# Antibody variants against a bacterial phage-related protein

Target, a phage-related protein from bacteria: MKKFAFINDAAEREYKELPKEIQQDFGVSLKAIQENKKPFLHITPLKSIGVGVIELKINGSPAFRCVYIAKFMNTVIVLHSFKKTTNQVDKQAMKTLTQRYKELQVEISKIKKNN

Starting antibody Fv, numbered sequentially along each chain: VH: EVQLVESGGGLVQPGGSLRLSCAASGFTLDYSIMNWVRQAPGKGLEWVGEIMIGLGYDTTHYAESVKGRFTISRDDSKNSLYLQMNSLKTEDTAVYYCARFGRNYDSDGQRVDGTAPWGQGTTVTVSS VL: DIVMTQTPLSLSVTPGQPASISCKSSQSFLYSYAKRYLNWVLQKPGQSPQRLIYEVSNRDSGVPDRFSGSGSGTDFTLKISRVEAEDVGVYYCMQGIKPSTFGQGTKLEIK

Here is the predicted structure of the unmutated complex.
């Protein structure tokens, strides 16, 4: 079973500020991914951010998103969670994801050099 | 069958402590939002607290009237929920129920509609 | 905390007549996903509470189709199309968002 982590304290805070039932719905799919099973929620690959970056989707009014990557360090890593309200919110979410993916790549590079 | 059974109620003096248990059967506590609800004699339902069982962490919330005195915990090996009640007051006298709120999930993580068990309740009396 | 306000607090109904119970929430953002978190609970005399309606309008298993839930925004309603003697008890609305809260209850009696 894969480990679970948030990329940073901000990502953890974002997830925990989601409505509790939304946290539950994402959590069930994230655990399935830890067990190497398909998530139960619909997904969208976010290739513009990075290979293996995947968005879990809860649709509705409002809609919610949880973006993860599970290809490194035998760990499911949550990068960003957010409420999808406008196109401008999506632009800020993509900026945040790009930055956190870069932070992850830096940390992975450090681990490879030290091995 | 899906079932919840409370136990551990009794008579206790003010300032005392008591631990209630809630045994779940027919479902696993994983990814459940479990709740304690109480009902004082002749009164309505009062939410006491919740535990949301999640990703390597549990999240608890409490009614203001019990915050700092009551603690919700669980034991996966016994598929059981607990309510630790400390610094008990006479106004804590009630029948205590455990109940599953929120979405229902089976042991395989599949959504199950139409199931929301409540236990039969256990009576707590806080009296001199 | 989200306050749930029920009206009426007591209701006396002739058998066969309809009944309606209102529940208002103190916060409207509950509405945007309230269909997931708004429930109706019945406590019959001498019994434990039981869920009747979940997600605003879905009947729980075994609940007769004379019960219906509806609502949006801050206003939610439970209707009983034809009240029967077995419907006596106290009806609660509740929200499960954070923290969970109950309305005051509505006691339904038969005239």
């Amino acid at each position: 079973m894969k480990k679970f982590a948030f990329i940073n304290d901000a990502a953890e805070r974002e997830y925990k500020e989601l409505p509790k039932e939304i946290q539950q719905d994402f959590g069930v799919s994230l655990k399935a991914i830890q067990e190497n099973k398909k998530p139960f929620l619909h997904i969208t690959p976010l290739k513009s951010i990075g290979v293996g970056v995947i968005e879990l989707k809860i649709n509705g009014s409002p809609a919610f998103r949880c973006v993860y990557i599970a290809k490194f360090m035998n760990t499911v890593i949550v990068l960003h969670s957010f409420k999808k309200t406008t196109n401008q919110v999506d632009k800020q979410a993509m900026k945040t994801l790009t930055q956190r993916y870069k932070e992850l790549q830096v940390e992975i590079s450090k681990i490879k050099k030290n091995n | 069958e899906v079932q919840l059974v409370e136990s551990g109620g009794g008579l206790v003096q003010p300032g005392g402590s008591l631990r209630l248990s809630c045994a779940a059967s027919g479902f696993t506590l994983d990814y459940s939002i479990m709740n304690w609800v109480r009902q004082a004699p002749g009164k309505g339902l009062e939410w006491v607290g919740e535990i949301m069982i999640g990703l390597g962490y549990d999240t608890t919330h409490y009614a203001e009237s019990v915050k700092g005195r009551f603690t919700i915990s669980r034991d996966d090996s016994k598929n059981s929920l607990y309510l630790q009640m400390n610094s008990l007051k006479t106004e804590d006298t009630a029948v205590y129920y455990c109940a599953r709120f929120g979405r229902n999930y089976d042991s395989d993580g599949q959504r199950v509609d139409g199931t929301a068990p409540w236990g039969q309740g256990t009576t707590v009396t806080v009296s001199s | 905390d989200i306050v749930m306000t029920q009206t009426p607090l007591s209701l006396s109904v002739t058998p066969g007549q309809p009944a309606s119970i209102s529940c208002k929430s103190s916060q409207s953002f509950l509405y945007s996903y309230a269909k997931r978190y708004l429930n109706w609970v019945l406590q019959k005399p001498g019994q434990s509470p039981q869920r009747l309606i979940y997600e605003v309008s879905n009947r729980d298993s075994g609940v007769p189709d004379r019960f219906s839930g509806s609502g949006s925004g801050t206003d939610f309603t439970l209707k009983i199309s034809r009240v029967e003697a077995e419907d006596v008890g106290v009806y609660y609305c509740m929200q499960g968002i954070k923290p969970s809260t109950f309305g005051q209850g509505t006691k339904l009696e038969i005239k």

All structures, and all verdicts on whether binding rose, fell or held steady, were computed rather than measured.

## 1. H:p.Tyr31Phe

The first candidate removed the hydroxyl of H:Tyr31 in CDR-H1 (H: and L: mark the antibody's heavy and light chains; target residues have no prefix). The tyrosine's contacts were unknown, because the starting design could not be placed reliably on the target.

The predicted effect was positive, making this the best design so far. H:Phe31 lay against Gly27, Val28 and Lys31, and its backbone hydrogen-bonded to Gln24. A wholly nonpolar ring may have suited this patch better than one bearing a hydroxyl.

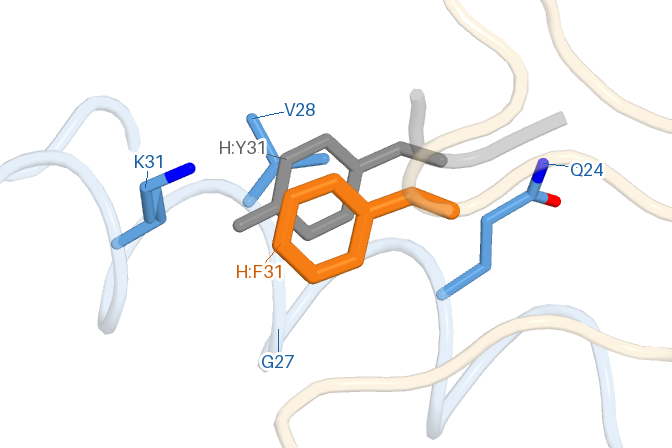
H:p.Tyr31Phe, with the old side chain in gray, the new one in orange, and target residues Gln24, Gly27, Val28 and Lys31 in blue. Each close-up shows one of several predicted models, with close polar atoms joined by dashes; the description keeps to bonds found in a majority of the models.

## 2. H:p.Leu55Val and L:p.Ser32Thr

In CDR-H2, H:Leu55 had touched Phe4, Leu30, Lys31 and Gln34. In CDR-L1, L:Ser32 had hydrogen-bonded to the Ser61 backbone through both its backbone and its side chain.

With valine and threonine in their places, predicted affinity was essentially unchanged, and neither was kept. H:Val55 met Phe4, Gly27 and Leu30, while L:Thr32 retained only the bond between backbones. These conservative substitutions may have preserved enough contact, or offset each other.

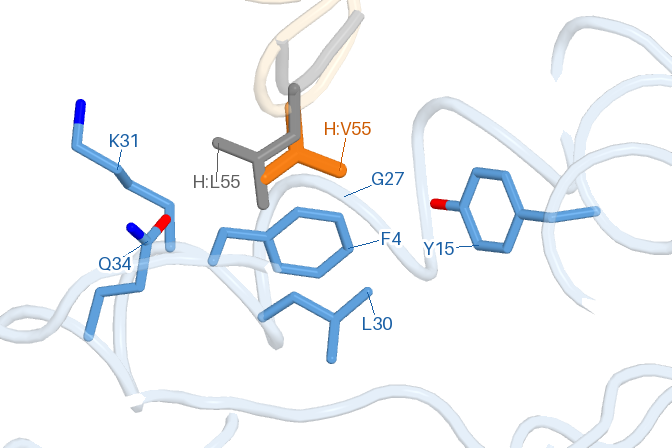
H:p.Leu55Val beside target residues Phe4, Gly27, Leu30, Lys31 and Gln34.

## 3. L:p.Tyr33Ile

Isoleucine replaced L:Tyr33 in CDR-L1, which had rested against Pro19, Pro62 and Phe64.

This candidate ranked lower and was dropped. L:Ile33 reached Ile22 and Pro62 but neither Pro19 nor Phe64, and L:Arg36 lost its salt bridge to Asp25. A broad ring probably covered these proline and aromatic surfaces better than a compact, branched side chain.

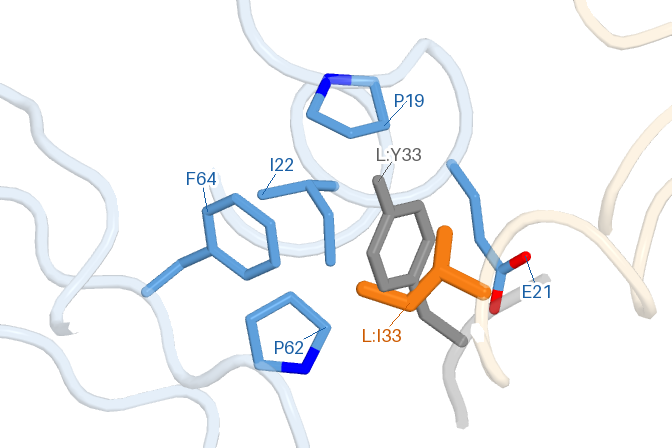
L:p.Tyr33Ile with target residues Pro19, Ile22, Pro62 and Phe64.

## 4. H:p.Leu55Ile and L:p.Tyr31Asn

H:Leu55, still against Phe4, Leu30, Lys31 and Gln34, became isoleucine. L:Tyr31 in CDR-L1, which had leaned on Pro62, became asparagine.

The candidate was predicted to bind more tightly, and both substitutions were carried forward. H:Ile55 contacted Phe4, Tyr15, Gly27 and Leu30, and nearby H:Tyr57 gained contact with Phe6. L:Asn31 only grazed Ser61 and Pro62. A better hydrophobic fit around the isoleucine was plausible, but neither substitution was tested alone.

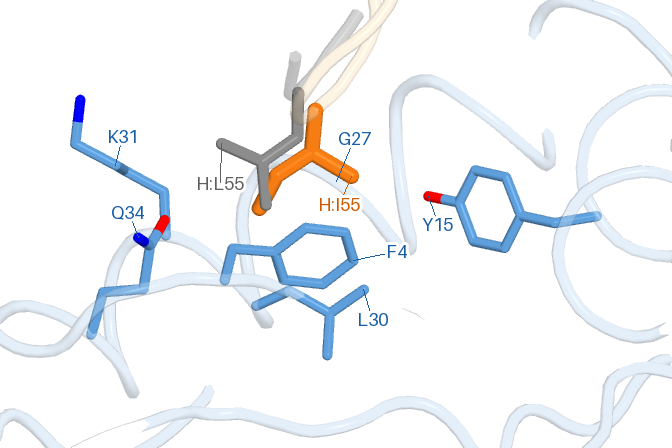
H:p.Leu55Ile among target residues Phe4, Tyr15, Gly27 and Leu30.

## 5. H:p.Ile33Asn and H:p.Tyr57Leu

Asparagine replaced H:Ile33 in CDR-H1, which had touched Lys20 and Gln24. Leucine replaced H:Tyr57 in CDR-H2, which had contacted Phe6, Tyr15 and Lys16 and hydrogen-bonded to Gln23.

The predicted effect was strongly negative, and the pair was discarded. No reliable binding arrangement emerged, so there were no new contacts to interpret. Losing nonpolar surface at the first position, the ring and hydroxyl at the second, or both could have been responsible.

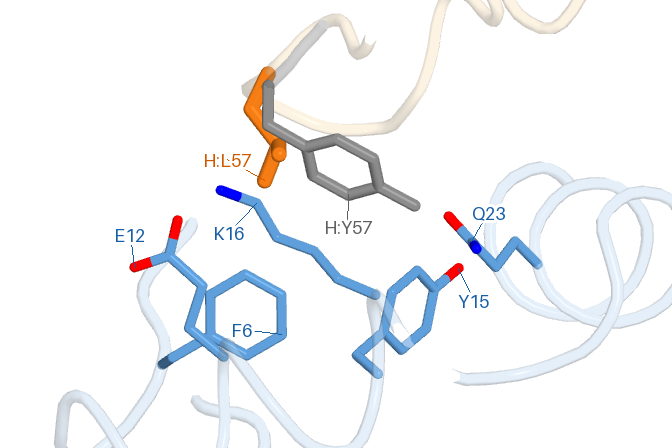
H:p.Tyr57Leu with target residues Phe6, Tyr15, Lys16 and Gln23.

## 6. H:p.Tyr105Leu

This substitution put leucine in CDR-H3, where H:Tyr105 had lain against Gln24 and Val28 and hydrogen-bonded to Asp25.

Predicted affinity was lower, so tyrosine stayed. H:Leu105 made only marginal contact with Gln24 and Val28, and H:Ile33 also lost contact with Gln24. Leucine apparently lacked the reach for this site, and it had no hydroxyl to offer the aspartate.

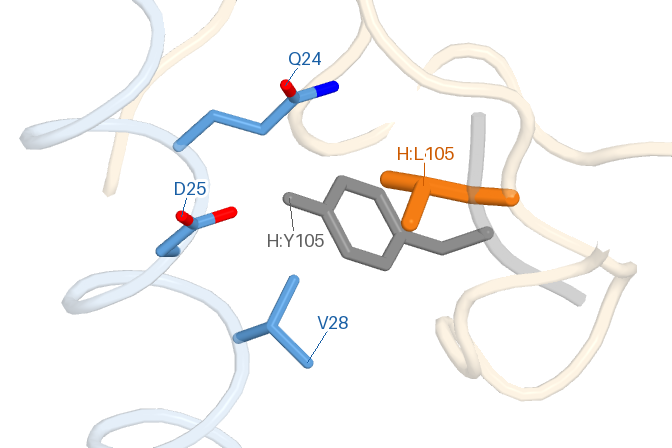
H:p.Tyr105Leu near target residues Gln24, Asp25 and Val28.

## 7. H:p.Ile55Gly

Glycine removed the side chain with which H:Ile55 had contacted Phe4, Tyr15, Gly27 and Leu30.

The candidate was predicted to bind more weakly and was set aside. The H:Gly55 backbone hydrogen-bonded to Tyr15, but the packing disappeared, as did the bond from H:Tyr57 to Gln23. The new bond probably could not repay the cost of an uncovered hydrophobic patch and a more flexible loop.

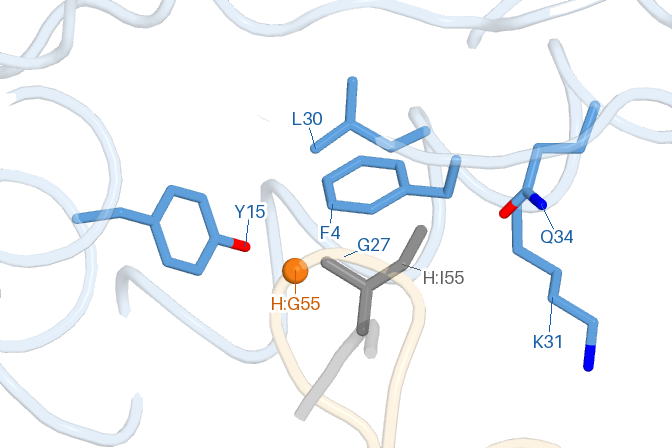
H:p.Ile55Gly alongside target residues Phe4, Tyr15, Gly27 and Leu30.

## 8. L:p.Tyr37Lys

Lysine replaced L:Tyr37 in CDR-L1, which had rested on Lys20 and hydrogen-bonded to its backbone.

This candidate ranked about level with the best design so far and was not adopted. L:Lys37 formed a salt bridge with Glu21 but sat near the positive charge of Lys20. Among other shifts, L:Tyr33 gained a hydrogen bond to Glu21, while H:Arg103 lost its salt bridge to that residue. Gains and losses seemingly cancelled.

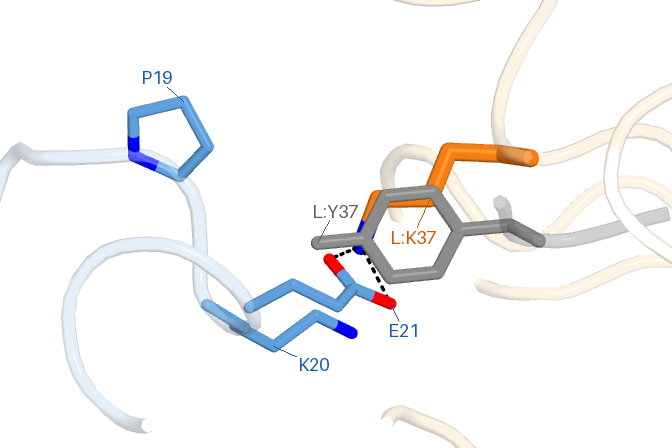
L:p.Tyr37Lys next to target residues Pro19, Lys20 and Glu21.

## 9. H:p.Gly109Trp

Tryptophan took the place of H:Gly109 in CDR-H3, which had only brushed Val28 and Phe40.

Predicted affinity was much higher, and this became the best design so far. H:Trp109 spread across the helical residues Val28, Lys31, Ala32 and Glu35, and hydrogen-bonded to Glu35. Other contacts rearranged: H:Tyr105 reached Phe40, H:Met52 and the H:Ile53 backbone engaged Gln24, and H:Tyr57 left Phe6. The indole likely helped by covering surface that glycine had left exposed while donating a hydrogen bond.

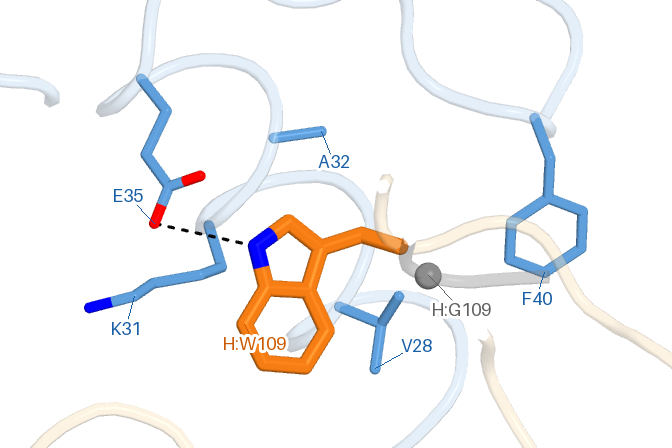
H:p.Gly109Trp with target residues Val28, Lys31, Ala32, Glu35 and Phe40.

## 10. H:p.Tyr57Phe and H:p.Trp109Phe

Two aromatic residues became phenylalanine. H:Tyr57 had touched Tyr15 and Lys16 and hydrogen-bonded to Gln23, while H:Trp109 had covered its helical patch and bonded to Glu35.

The pair was predicted to bind worse and was not retained. Both rings preserved the earlier packing partners, with H:Phe57 adding Phe6 and H:Phe109 adding Lys37, but both hydrogen bonds vanished. This suggested that the polar groups mattered, although their separate contributions were unresolved and neighbouring residues also lost contacts with Gln24 and Tyr15.

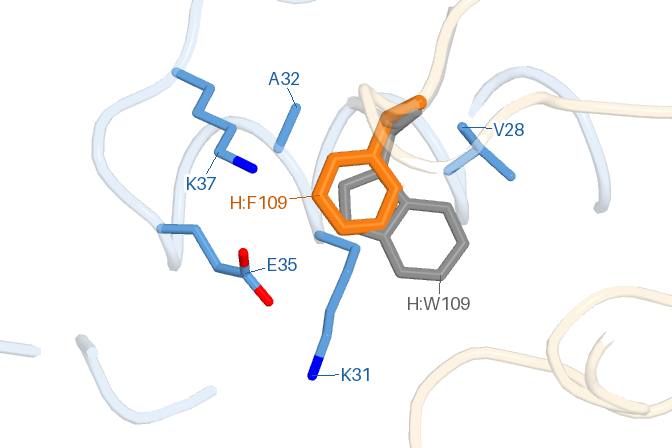
H:p.Trp109Phe beside target residues Val28, Lys31, Ala32, Glu35 and Lys37.

## 11. H:p.Ile55Arg and H:p.Arg103Asp

Arginine replaced H:Ile55, which by now contacted Phe4, Tyr15, Gly27, Leu30 and Lys31. Aspartate replaced H:Arg103 in CDR-H3, which had formed salt bridges with Glu21 and Asp25.

The candidate ranked far lower and was rejected. H:Arg55 kept only Phe4 as a packing partner and hydrogen-bonded to Gln34, while H:Asp103 sat close to the similarly charged Asp25. Both repulsion and lost hydrophobic contact were likely costs, but they could not be separated.

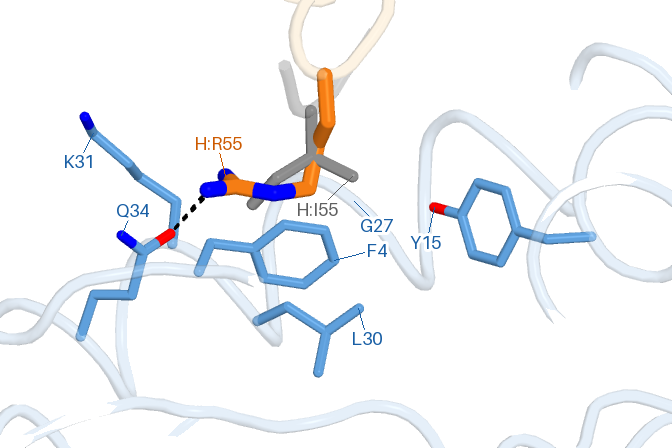
H:p.Ile55Arg with target residues Phe4, Tyr15, Leu30 and Gln34.

## 12. H:p.Tyr105Pro

Proline replaced H:Tyr105, which had touched Gln24, Val28 and Phe40 and hydrogen-bonded to both the side chain and backbone of Asp25.

Much weaker binding was predicted, so the substitution was dropped. H:Pro105 made no consistent contact with the target, and H:Asp108 lost its salt bridge to Lys37. Besides removing the ring and hydroxyl, proline may have reshaped CDR-H3 by constraining its backbone.

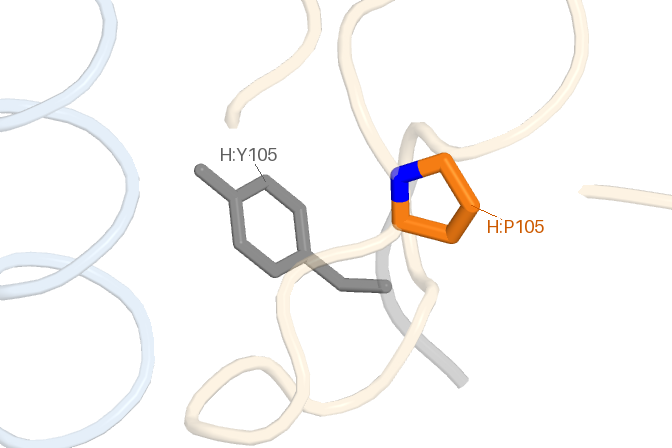
H:p.Tyr105Pro, with the previous binder superimposed on the new pose.

## 13. H:p.Tyr105Ile

The same tyrosine, with its bonds to Asp25 and contacts with Gln24, Val28 and Phe40, next became isoleucine.

This candidate was predicted to bind far worse, and tyrosine again stayed. H:Ile105 touched only Val28, and H:Arg103 lost its salt bridge to Glu21. Together with leucine and proline, this implied that hydrophobicity alone was insufficient here, though no candidate distinguished the ring's role from the hydroxyl's.

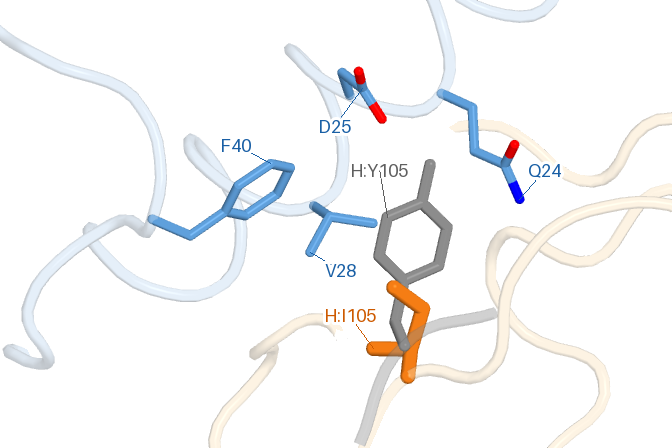
H:p.Tyr105Ile near target residues Gln24, Asp25, Val28 and Phe40.

## 14. H:p.Phe31Ser and H:p.Ser107Asp

Serine replaced H:Phe31, which had covered Gly27, Val28 and Lys31 and bonded to Gln24 through its backbone. Aspartate replaced H:Ser107 in CDR-H3, which had scarcely reached Lys37.

The predicted effect was large and negative, and neither was kept. H:Ser31 merely skimmed Gln24, while the H:Asp107 backbone hydrogen-bonded to Lys37. The salt bridge from H:Arg103 to Glu21 also disappeared. Losing the phenyl ring was a plausible cause, but the aspartate could have contributed.

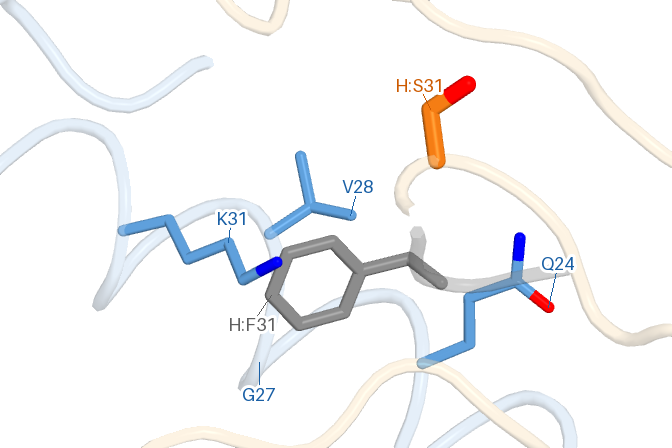
H:p.Phe31Ser with target residues Gln24, Gly27, Val28 and Lys31.

## The overall best design

Candidate 9 ranked highest, far above the start, and its interface was modelled with confidence. It carried H:p.Tyr31Phe, H:p.Leu55Ile, H:p.Gly109Trp and L:p.Tyr31Asn.

Its sequence: VH: EVQLVESGGGLVQPGGSLRLSCAASGFTLDFSIMNWVRQAPGKGLEWVGEIMIGIGYDTTHYAESVKGRFTISRDDSKNSLYLQMNSLKTEDTAVYYCARFGRNYDSDWQRVDGTAPWGQGTTVTVSS VL: DIVMTQTPLSLSVTPGQPASISCKSSQSFLNSYAKRYLNWVLQKPGQSPQRLIYEVSNRDSGVPDRFSGSGSGTDFTLKISRVEAEDVGVYYCMQGIKPSTFGQGTKLEIK

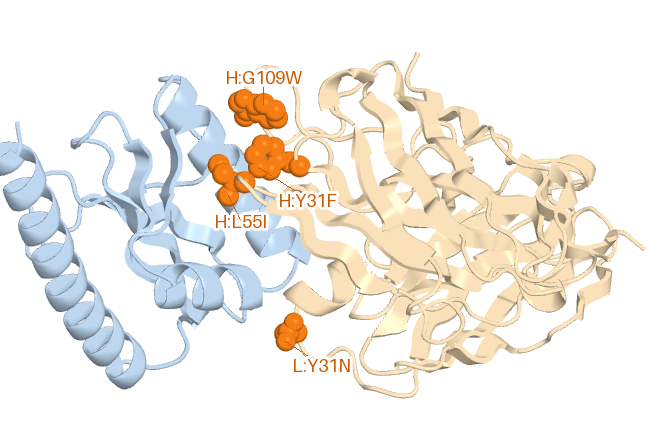
The whole final complex, with the target in pale blue, the binder in pale orange and side chains that differ from the start as orange spheres.

## What the predictions favored

The predictions favored heavy-chain side chains that covered the target's helical surface from Lys20 to Glu35: a nonpolar ring at H:31, an aliphatic residue such as isoleucine at H:55, and tryptophan at H:109. They also favored aromatics able to hydrogen-bond, with H:Tyr105 meeting Asp25 and, on joint evidence, H:Tyr57 meeting Gln23 and H:Trp109 meeting Glu35. Positive charge at H:103 complemented Glu21 and Asp25, while the ring of L:Tyr33 added packing near Pro19.

Choices to avoid were glycine at H:55, isoleucine at L:33, and leucine, isoleucine or proline at H:105. Paired substitutions also argued, less specifically, against serine at H:31, asparagine at H:33, arginine at H:55, leucine at H:57 and negative charge at H:103.